The target is 2-amino-4-hydroxy-6-hydroxymethyldihydropteridine pyrophosphokinase from Bacteroidales.

Target sequence: MWDGRRETRHQEKKKVELYLGLGSNQGNRELNIEHAVSMLNVELKTPYKAISSFIETEPWRFESQQKFINAVVLYELDLPEGYNPEAEGLMILEICKDIERKMGRSAEAQYDERGARIYSDRPIDIDILLFGDNKIDCPELTVPHKLMYERDFVMIPLKELNDKL

Starting minibinder sequence: GKKEAIKLAKKLIKVLKKLLKKLEDAGDPDDAGNIELVKLLIEAGEENLQRLKEADEDEEENVIKIFLHFVKFAIRVIKQINQ

All structures and outcomes here are computed predictions, untested by experiment.

The first candidate changed the binder's phenylalanine 70 to tryptophan. This residue, in the third helix, had only grazed Ser38 of the target. The candidate was predicted to bind more weakly than the starting design, which remained the running best. No reliable binding arrangement emerged, so the new contacts could not be read. Tryptophan's double ring may have been too bulky for the space beside Ser38.

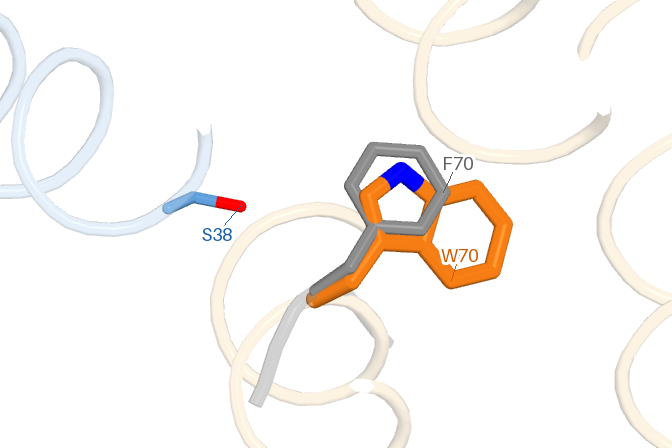
Phenylalanine 70 to tryptophan near target Ser38, with the old side chain in gray, the new one in orange and the target's residues in blue. Each close-up shows one of several predicted models, with close polar atoms joined by dashes; some don't hold up in repeat predictions, and the text doesn't count them.

Two replacements in the third helix came together next: isoleucine 66 to alanine and histidine 69 to arginine. Ile66 had rested on a patch formed by the target's Asn41, Val42, Lys45, Thr46 and Pro47, while His69 lay against the neighbouring Tyr48. The pair was expected to reduce affinity sharply and was not kept. Again, the binder could not be placed with any certainty. Removing a branched hydrophobic side chain and adding a long charged one could each have disturbed the fit, and this candidate alone could not separate the two effects.

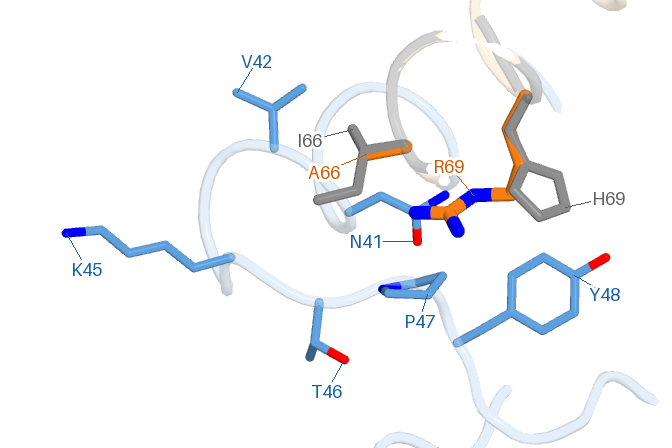
Isoleucine 66 to alanine and histidine 69 to arginine, overlaid on the earlier design's pose, with target Asn41, Val42, Lys45, Thr46, Pro47 and Tyr48.

A turn earlier in the same helix, asparagine 62 was changed to tryptophan. The asparagine had made only faint contact with the target's Lys45, Thr46 and Pro47. Weaker binding was predicted, and the starting design stayed in place. With no dependable model of the complex, the cause was uncertain, though a large, rigid ring might have been hard to accommodate against this loop.

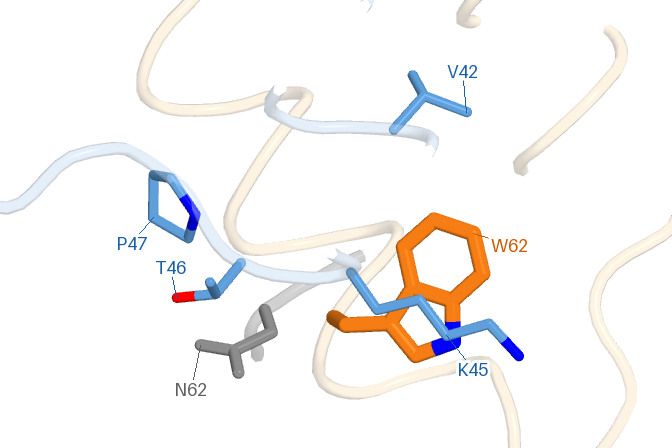
Asparagine 62 to tryptophan, shown with target Val42, Lys45, Thr46 and Pro47.

Another candidate took phenylalanine 70 to glutamine, exchanging the ring that skimmed the target's Ser38 for a flexible polar side chain. Predicted affinity was essentially unchanged, and the replacement was not adopted. Gln70 brushed the target's Ser38 and Val42, while elsewhere the binder's Leu40 lost its contact with target Ser106. The phenyl ring apparently contributed little, so this position seemed to tolerate a change of chemistry better than an increase in bulk.

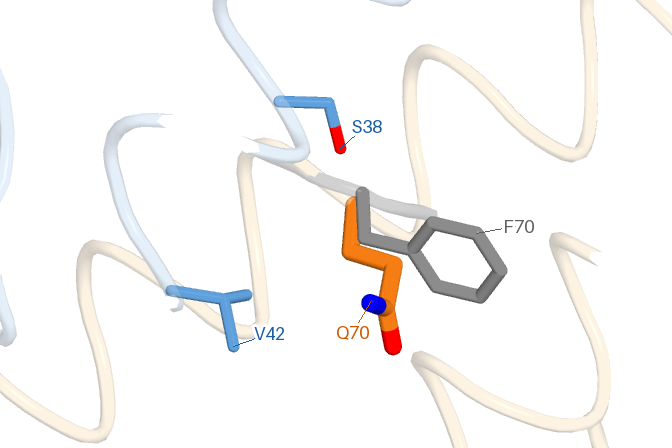
Phenylalanine 70 to glutamine beside target Ser38 and Val42.

In the second helix, leucine 40 was changed to aspartate. The leucine had lain against the target's His35 and Ser106. This candidate was predicted to bind more tightly and became the running best. In place of the leucine's contacts, Asp40 formed a salt bridge with the target's Arg105. This part of the target is polar and carries positive charge, with Lys102 also nearby, so a short acidic side chain probably suited it better than a hydrocarbon that could neither pair with a charge nor make hydrogen bonds.

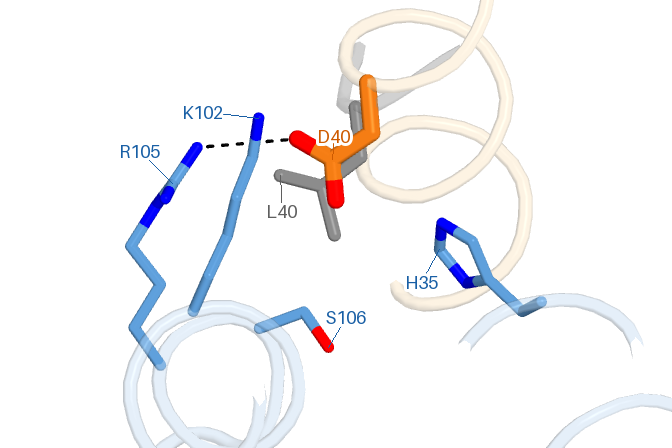
Leucine 40 to aspartate among target His35, Lys102, Arg105 and Ser106.

With Asp40 in place, histidine 69 to arginine was tried by itself. The histidine had leaned on the target's Tyr48. The replacement was expected to reduce affinity, so it was left out. Arg69 touched the target's Pro47 and Tyr48 and made a hydrogen bond to the Tyr48 backbone, contacts that did not by themselves explain the loss. One possibility is that, with the binder seated this way, the arginine brought a positive charge into the interface without finding an acidic partner.

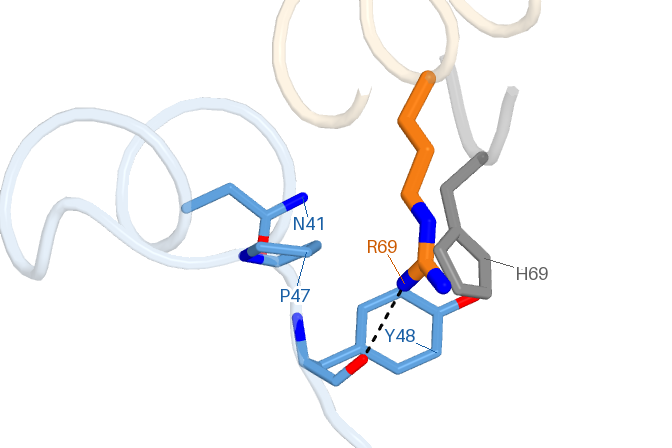
Histidine 69 to arginine with target Asn41, Pro47 and Tyr48.

Isoleucine 66 to alanine was also tested singly, shortening the side chain that covered the target's Asn41, Val42, Lys45, Thr46 and Pro47. The prediction was for much weaker binding, and Ile66 was retained. Ala66 reached only Asn41. Elsewhere, the binder's Asp40 gained contact with target His35, and its Arg76 stopped resting against target Glu34. A methyl group could not span the patch, and the uncovered nonpolar surfaces of Val42 and Pro47 were the likeliest reason for so large a loss.

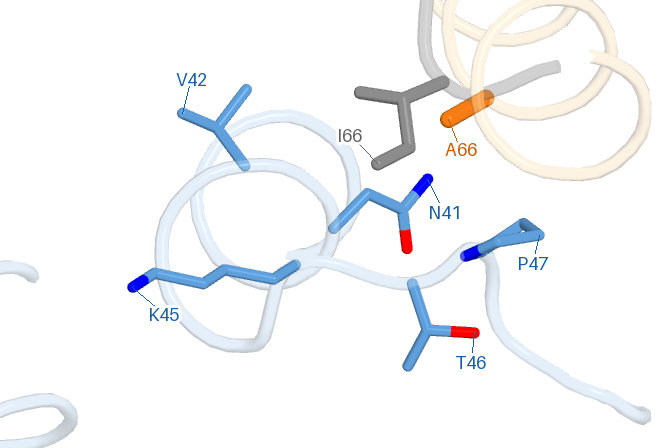
Isoleucine 66 to alanine facing target Asn41, Val42, Lys45, Thr46 and Pro47.

Toward the end of the third helix, arginine 76 to glutamate reversed a charge. The arginine had lain against the target's Glu34 and formed a salt bridge with it. The candidate was predicted to bind about as tightly as the running best, which stayed as it was. Glu76 made only glancing contact with the target's Leu31 and Glu34. The salt bridge had evidently been worth little, perhaps because it lay at the edge of the interface, where water screens charges and side chains can move apart.

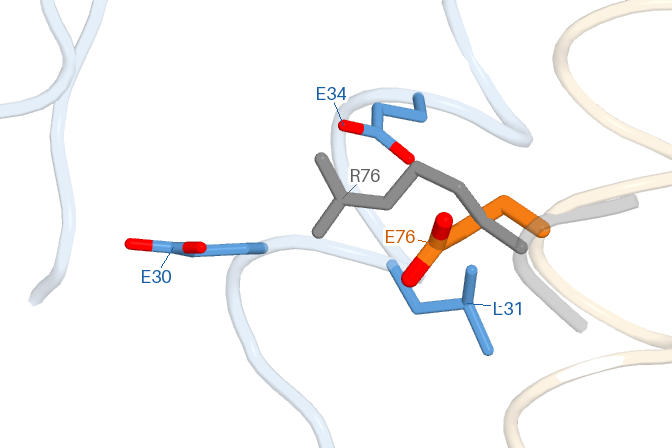
Arginine 76 to glutamate near target Glu30, Leu31 and Glu34.

The next replacement was glutamate 47 to phenylalanine, in the second helix. In the running best, this glutamate sat close to the target's Glu43, which has the same negative charge. The change was expected to enhance affinity greatly, and the candidate became the running best, carrying both Asp40 and Phe47.

The binder settled into a different position, with Phe47 spread across the target's Asn41, Val42, Lys45, Thr46 and Pro47, the patch previously covered by Ile66. Asp40 now made a hydrogen bond to target His35 and lay against both His35 and Met39. Some older contacts disappeared: binder Arg51 left target Val42, binder Lys65 left target Pro47, and binder Ile66 left target Asn41. The gain probably combined relief of charge repulsion with the burial of a broad hydrophobic ring, and the repositioning may have helped as well.

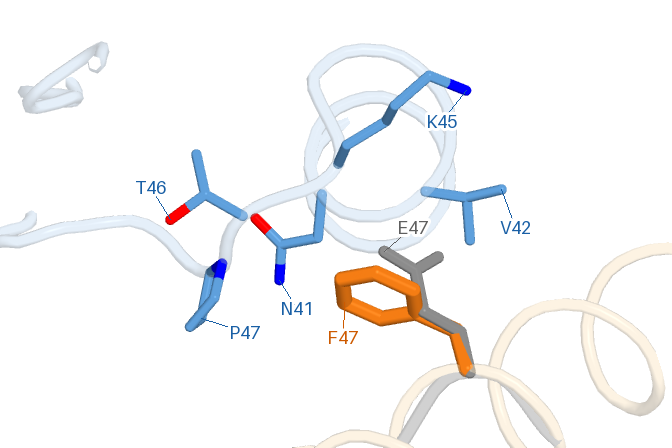
Glutamate 47 to phenylalanine, with the old binder overlaid on the new pose, beside target Asn41, Val42, Lys45, Thr46 and Pro47.

Asparagine 62 was then changed to arginine. In the new arrangement, the asparagine only just reached the target's Tyr48. Predicted binding stayed about level, and the running best kept Asn62. The longer arginine made a hydrogen bond to the backbone of Tyr48. That bond may have done little more than repay the cost of holding a flexible side chain still and drawing it away from water.

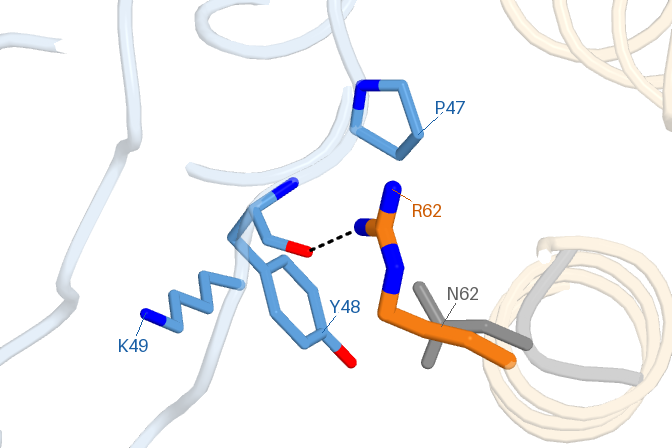
Arginine in place of asparagine 62, with target Pro47, Tyr48 and Lys49.

Back in the second helix, the binder's glutamate 43 was changed to tryptophan. It had rested on the target's Val42, near the like charge of the target's own Glu43. This candidate was predicted to bind far more weakly and was set aside. It gave no trustworthy placement of the binder from which to read contacts. Although trading an acid for an aromatic ring resembled the change at position 47, there may simply have been no room for tryptophan between the binder and target helices here.

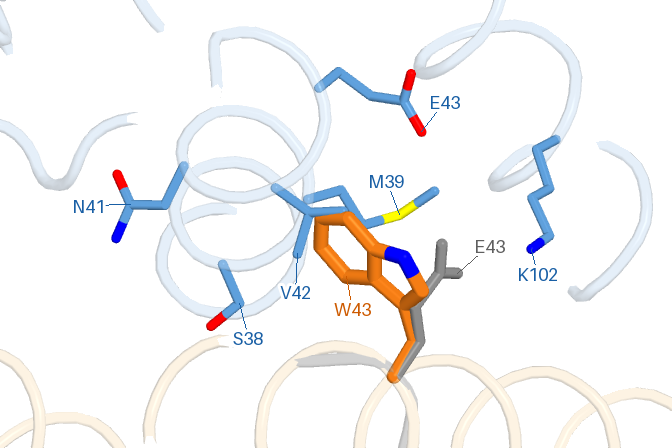
Binder glutamate 43 to tryptophan, superimposed on the earlier design's pose, with target Ser38, Met39, Asn41, Val42, Glu43 and Lys102.

Arginine 76 to tyrosine followed, at a point when the arginine lay against the target's Leu31. Little change in affinity was expected, and the running best was unaltered. Tyr76 formed a hydrogen bond with the target's Asn28. Exchanging one peripheral contact for another seemed to make little difference, in keeping with the earlier tolerance of glutamate at this position.

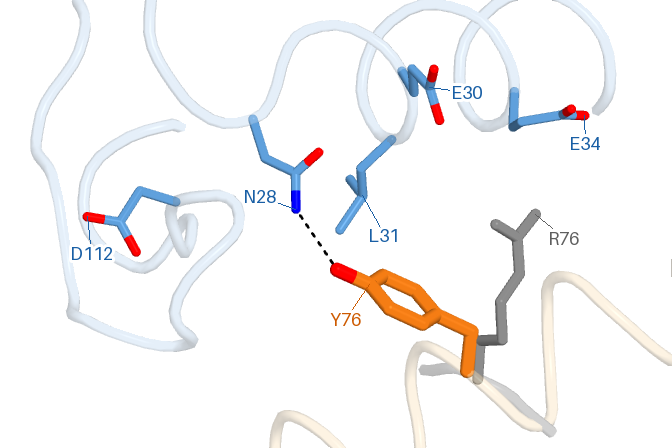
Arginine 76 to tyrosine with target Asn28, Glu30, Leu31, Glu34 and Asp112.

A more conservative candidate changed leucine 37 to isoleucine in the second helix, where the leucine touched the target's His35. It was predicted to bind about equally well and was not carried forward. Ile37 lay against the same histidine. The two side chains have the same size and differ in where they branch, a distinction to which this contact appeared insensitive.

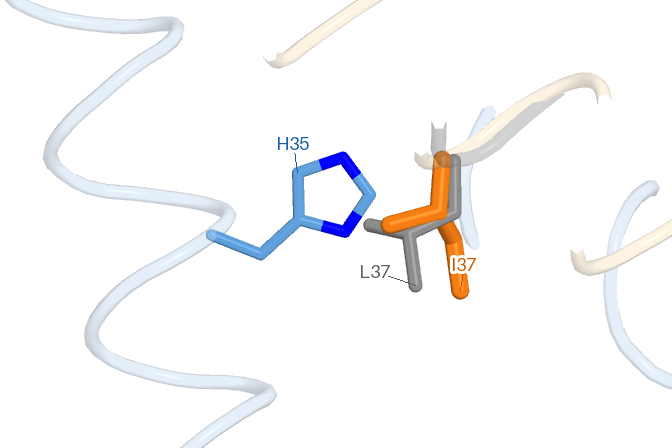
Leucine 37 to isoleucine next to target His35.

Asparagine 62 to arginine and histidine 69 to arginine were then made together. Asn62 had been skimming the target's Tyr48, while His69, in the repositioned binder, lay against the target's Glu34 and made a hydrogen bond to it. Tighter binding was predicted, and both arginines joined Asp40 and Phe47 in the running best.

Arg62 again bonded to the Tyr48 backbone, and Arg69 formed a salt bridge with Glu34. Since Arg62 alone had been neutral on this same design, the difference pointed to Arg69, either by itself or in cooperation with Arg62. Arg69 was never tested alone after the binder shifted. Its earlier predicted cost had come when it faced Pro47 and Tyr48, which suggests that its value depended on having an acidic partner within reach.

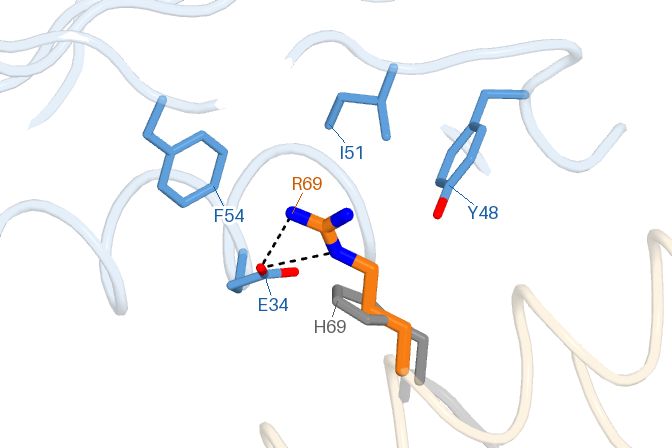
Histidine 69 to arginine with target Glu34, Tyr48, Ile51 and Phe54.

The next candidate changed arginine 51 to tryptophan in the second helix. The arginine had been in contact with the target's Pro47. Affinity was expected to remain much the same, so Arg51 stayed. Trp51 lay against the target's Thr46 as well as Pro47. There was apparently room for the ring, but with Phe47 already covering this patch, extra hydrophobic surface may have had little to add.

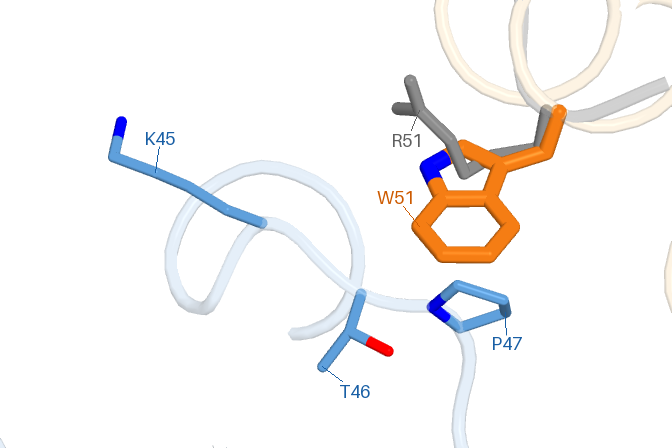
Arginine 51 to tryptophan beside target Lys45, Thr46 and Pro47.

The binder's glutamate 43, still on target Val42 and near target Glu43, was shortened to aspartate. No clear difference in binding was predicted, and the glutamate was kept. Asp43 made only light contact with Val42 and was no longer close to the opposing acid. Reduced repulsion may have offset the poorer packing, or neither may have mattered much.

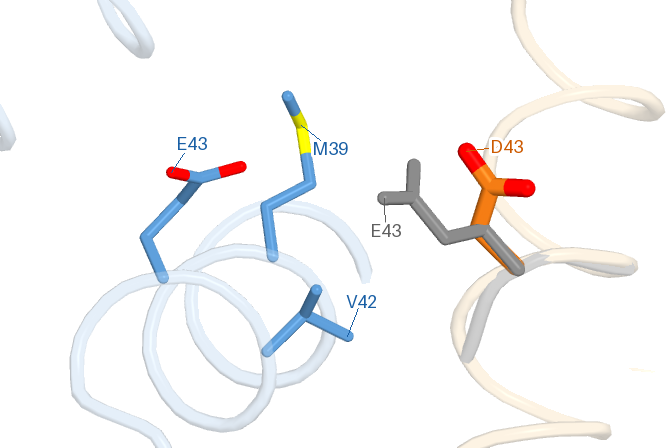
Binder glutamate 43 to aspartate with target Met39, Val42 and Glu43.

Phenylalanine 70 to leucine was combined with arginine 76 to glutamine. Phe70 had rested on the target's Ser38, while Arg76 touched the target's Leu31 and formed a salt bridge with its Glu30. The pair left predicted affinity roughly where it was, and neither replacement was adopted. Leu70 only grazed Ser38, and Gln76 kept the Leu31 contact without the salt bridge. Elsewhere, the binder's Arg62 gained contact with target Lys49. Opposing effects could not be excluded, but the result agreed with earlier signs that neither original side chain was essential.

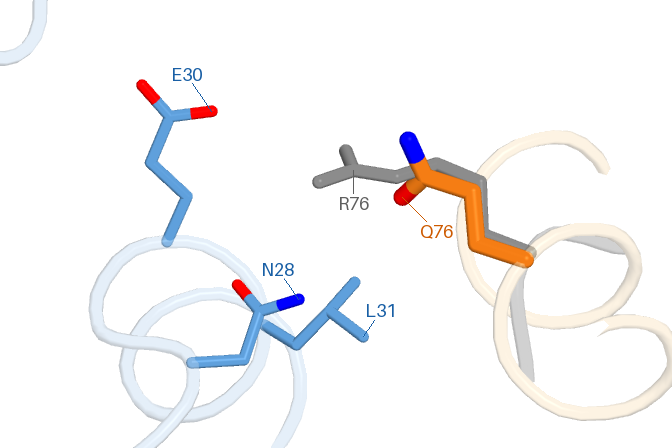
Arginine 76 to glutamine near target Asn28, Glu30 and Leu31.

The best design overall carried leucine 40 to aspartate, glutamate 47 to phenylalanine, asparagine 62 to arginine and histidine 69 to arginine. It was predicted to bind much more tightly than the starting design, and its interface was modelled with confidence.

Final minibinder sequence: GKKEAIKLAKKLIKVLKKLLKKLEDAGDPDDAGNIELVKDLIEAGEFNLQRLKEADEDEEERVIKIFLRFVKFAIRVIKQINQ

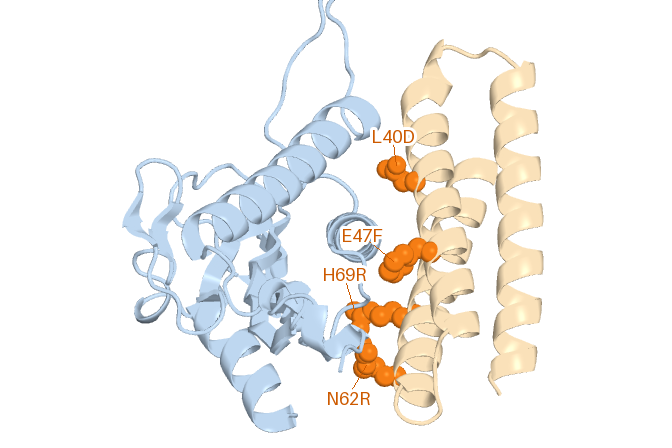
The whole final complex, with the target in pale blue, the binder in pale orange and the side chains that differ from the start as orange spheres.

Above all, the predictions favored hydrophobic cover for the target patch around Val42 and Pro47. Phenylalanine at binder position 47 supplied it, alongside Ile66, which ended up against target Pro47 and Tyr48. They also favored charges with suitable partners: aspartate at binder position 40, finally paired with target His35 and Lys102, and arginine at 69 when it could reach target Glu34, accompanied by Arg62 at the target's Tyr48 backbone. The binder's Phe73 lay against target Leu31, Glu34 and His35 in both the starting and final designs, but its importance was never tested.

Binder positions 37, 51 and 76 tolerated the alternatives tried, as did 70 with glutamine or leucine and 43 with aspartate. The predictions argued against an acid at 47, alanine at 66, tryptophan at 43, 62 or 70, and arginine at 69 without an acidic partner. Most of those penalties were seen before the binder shifted, so they are best judged against the target surface that each position actually faces.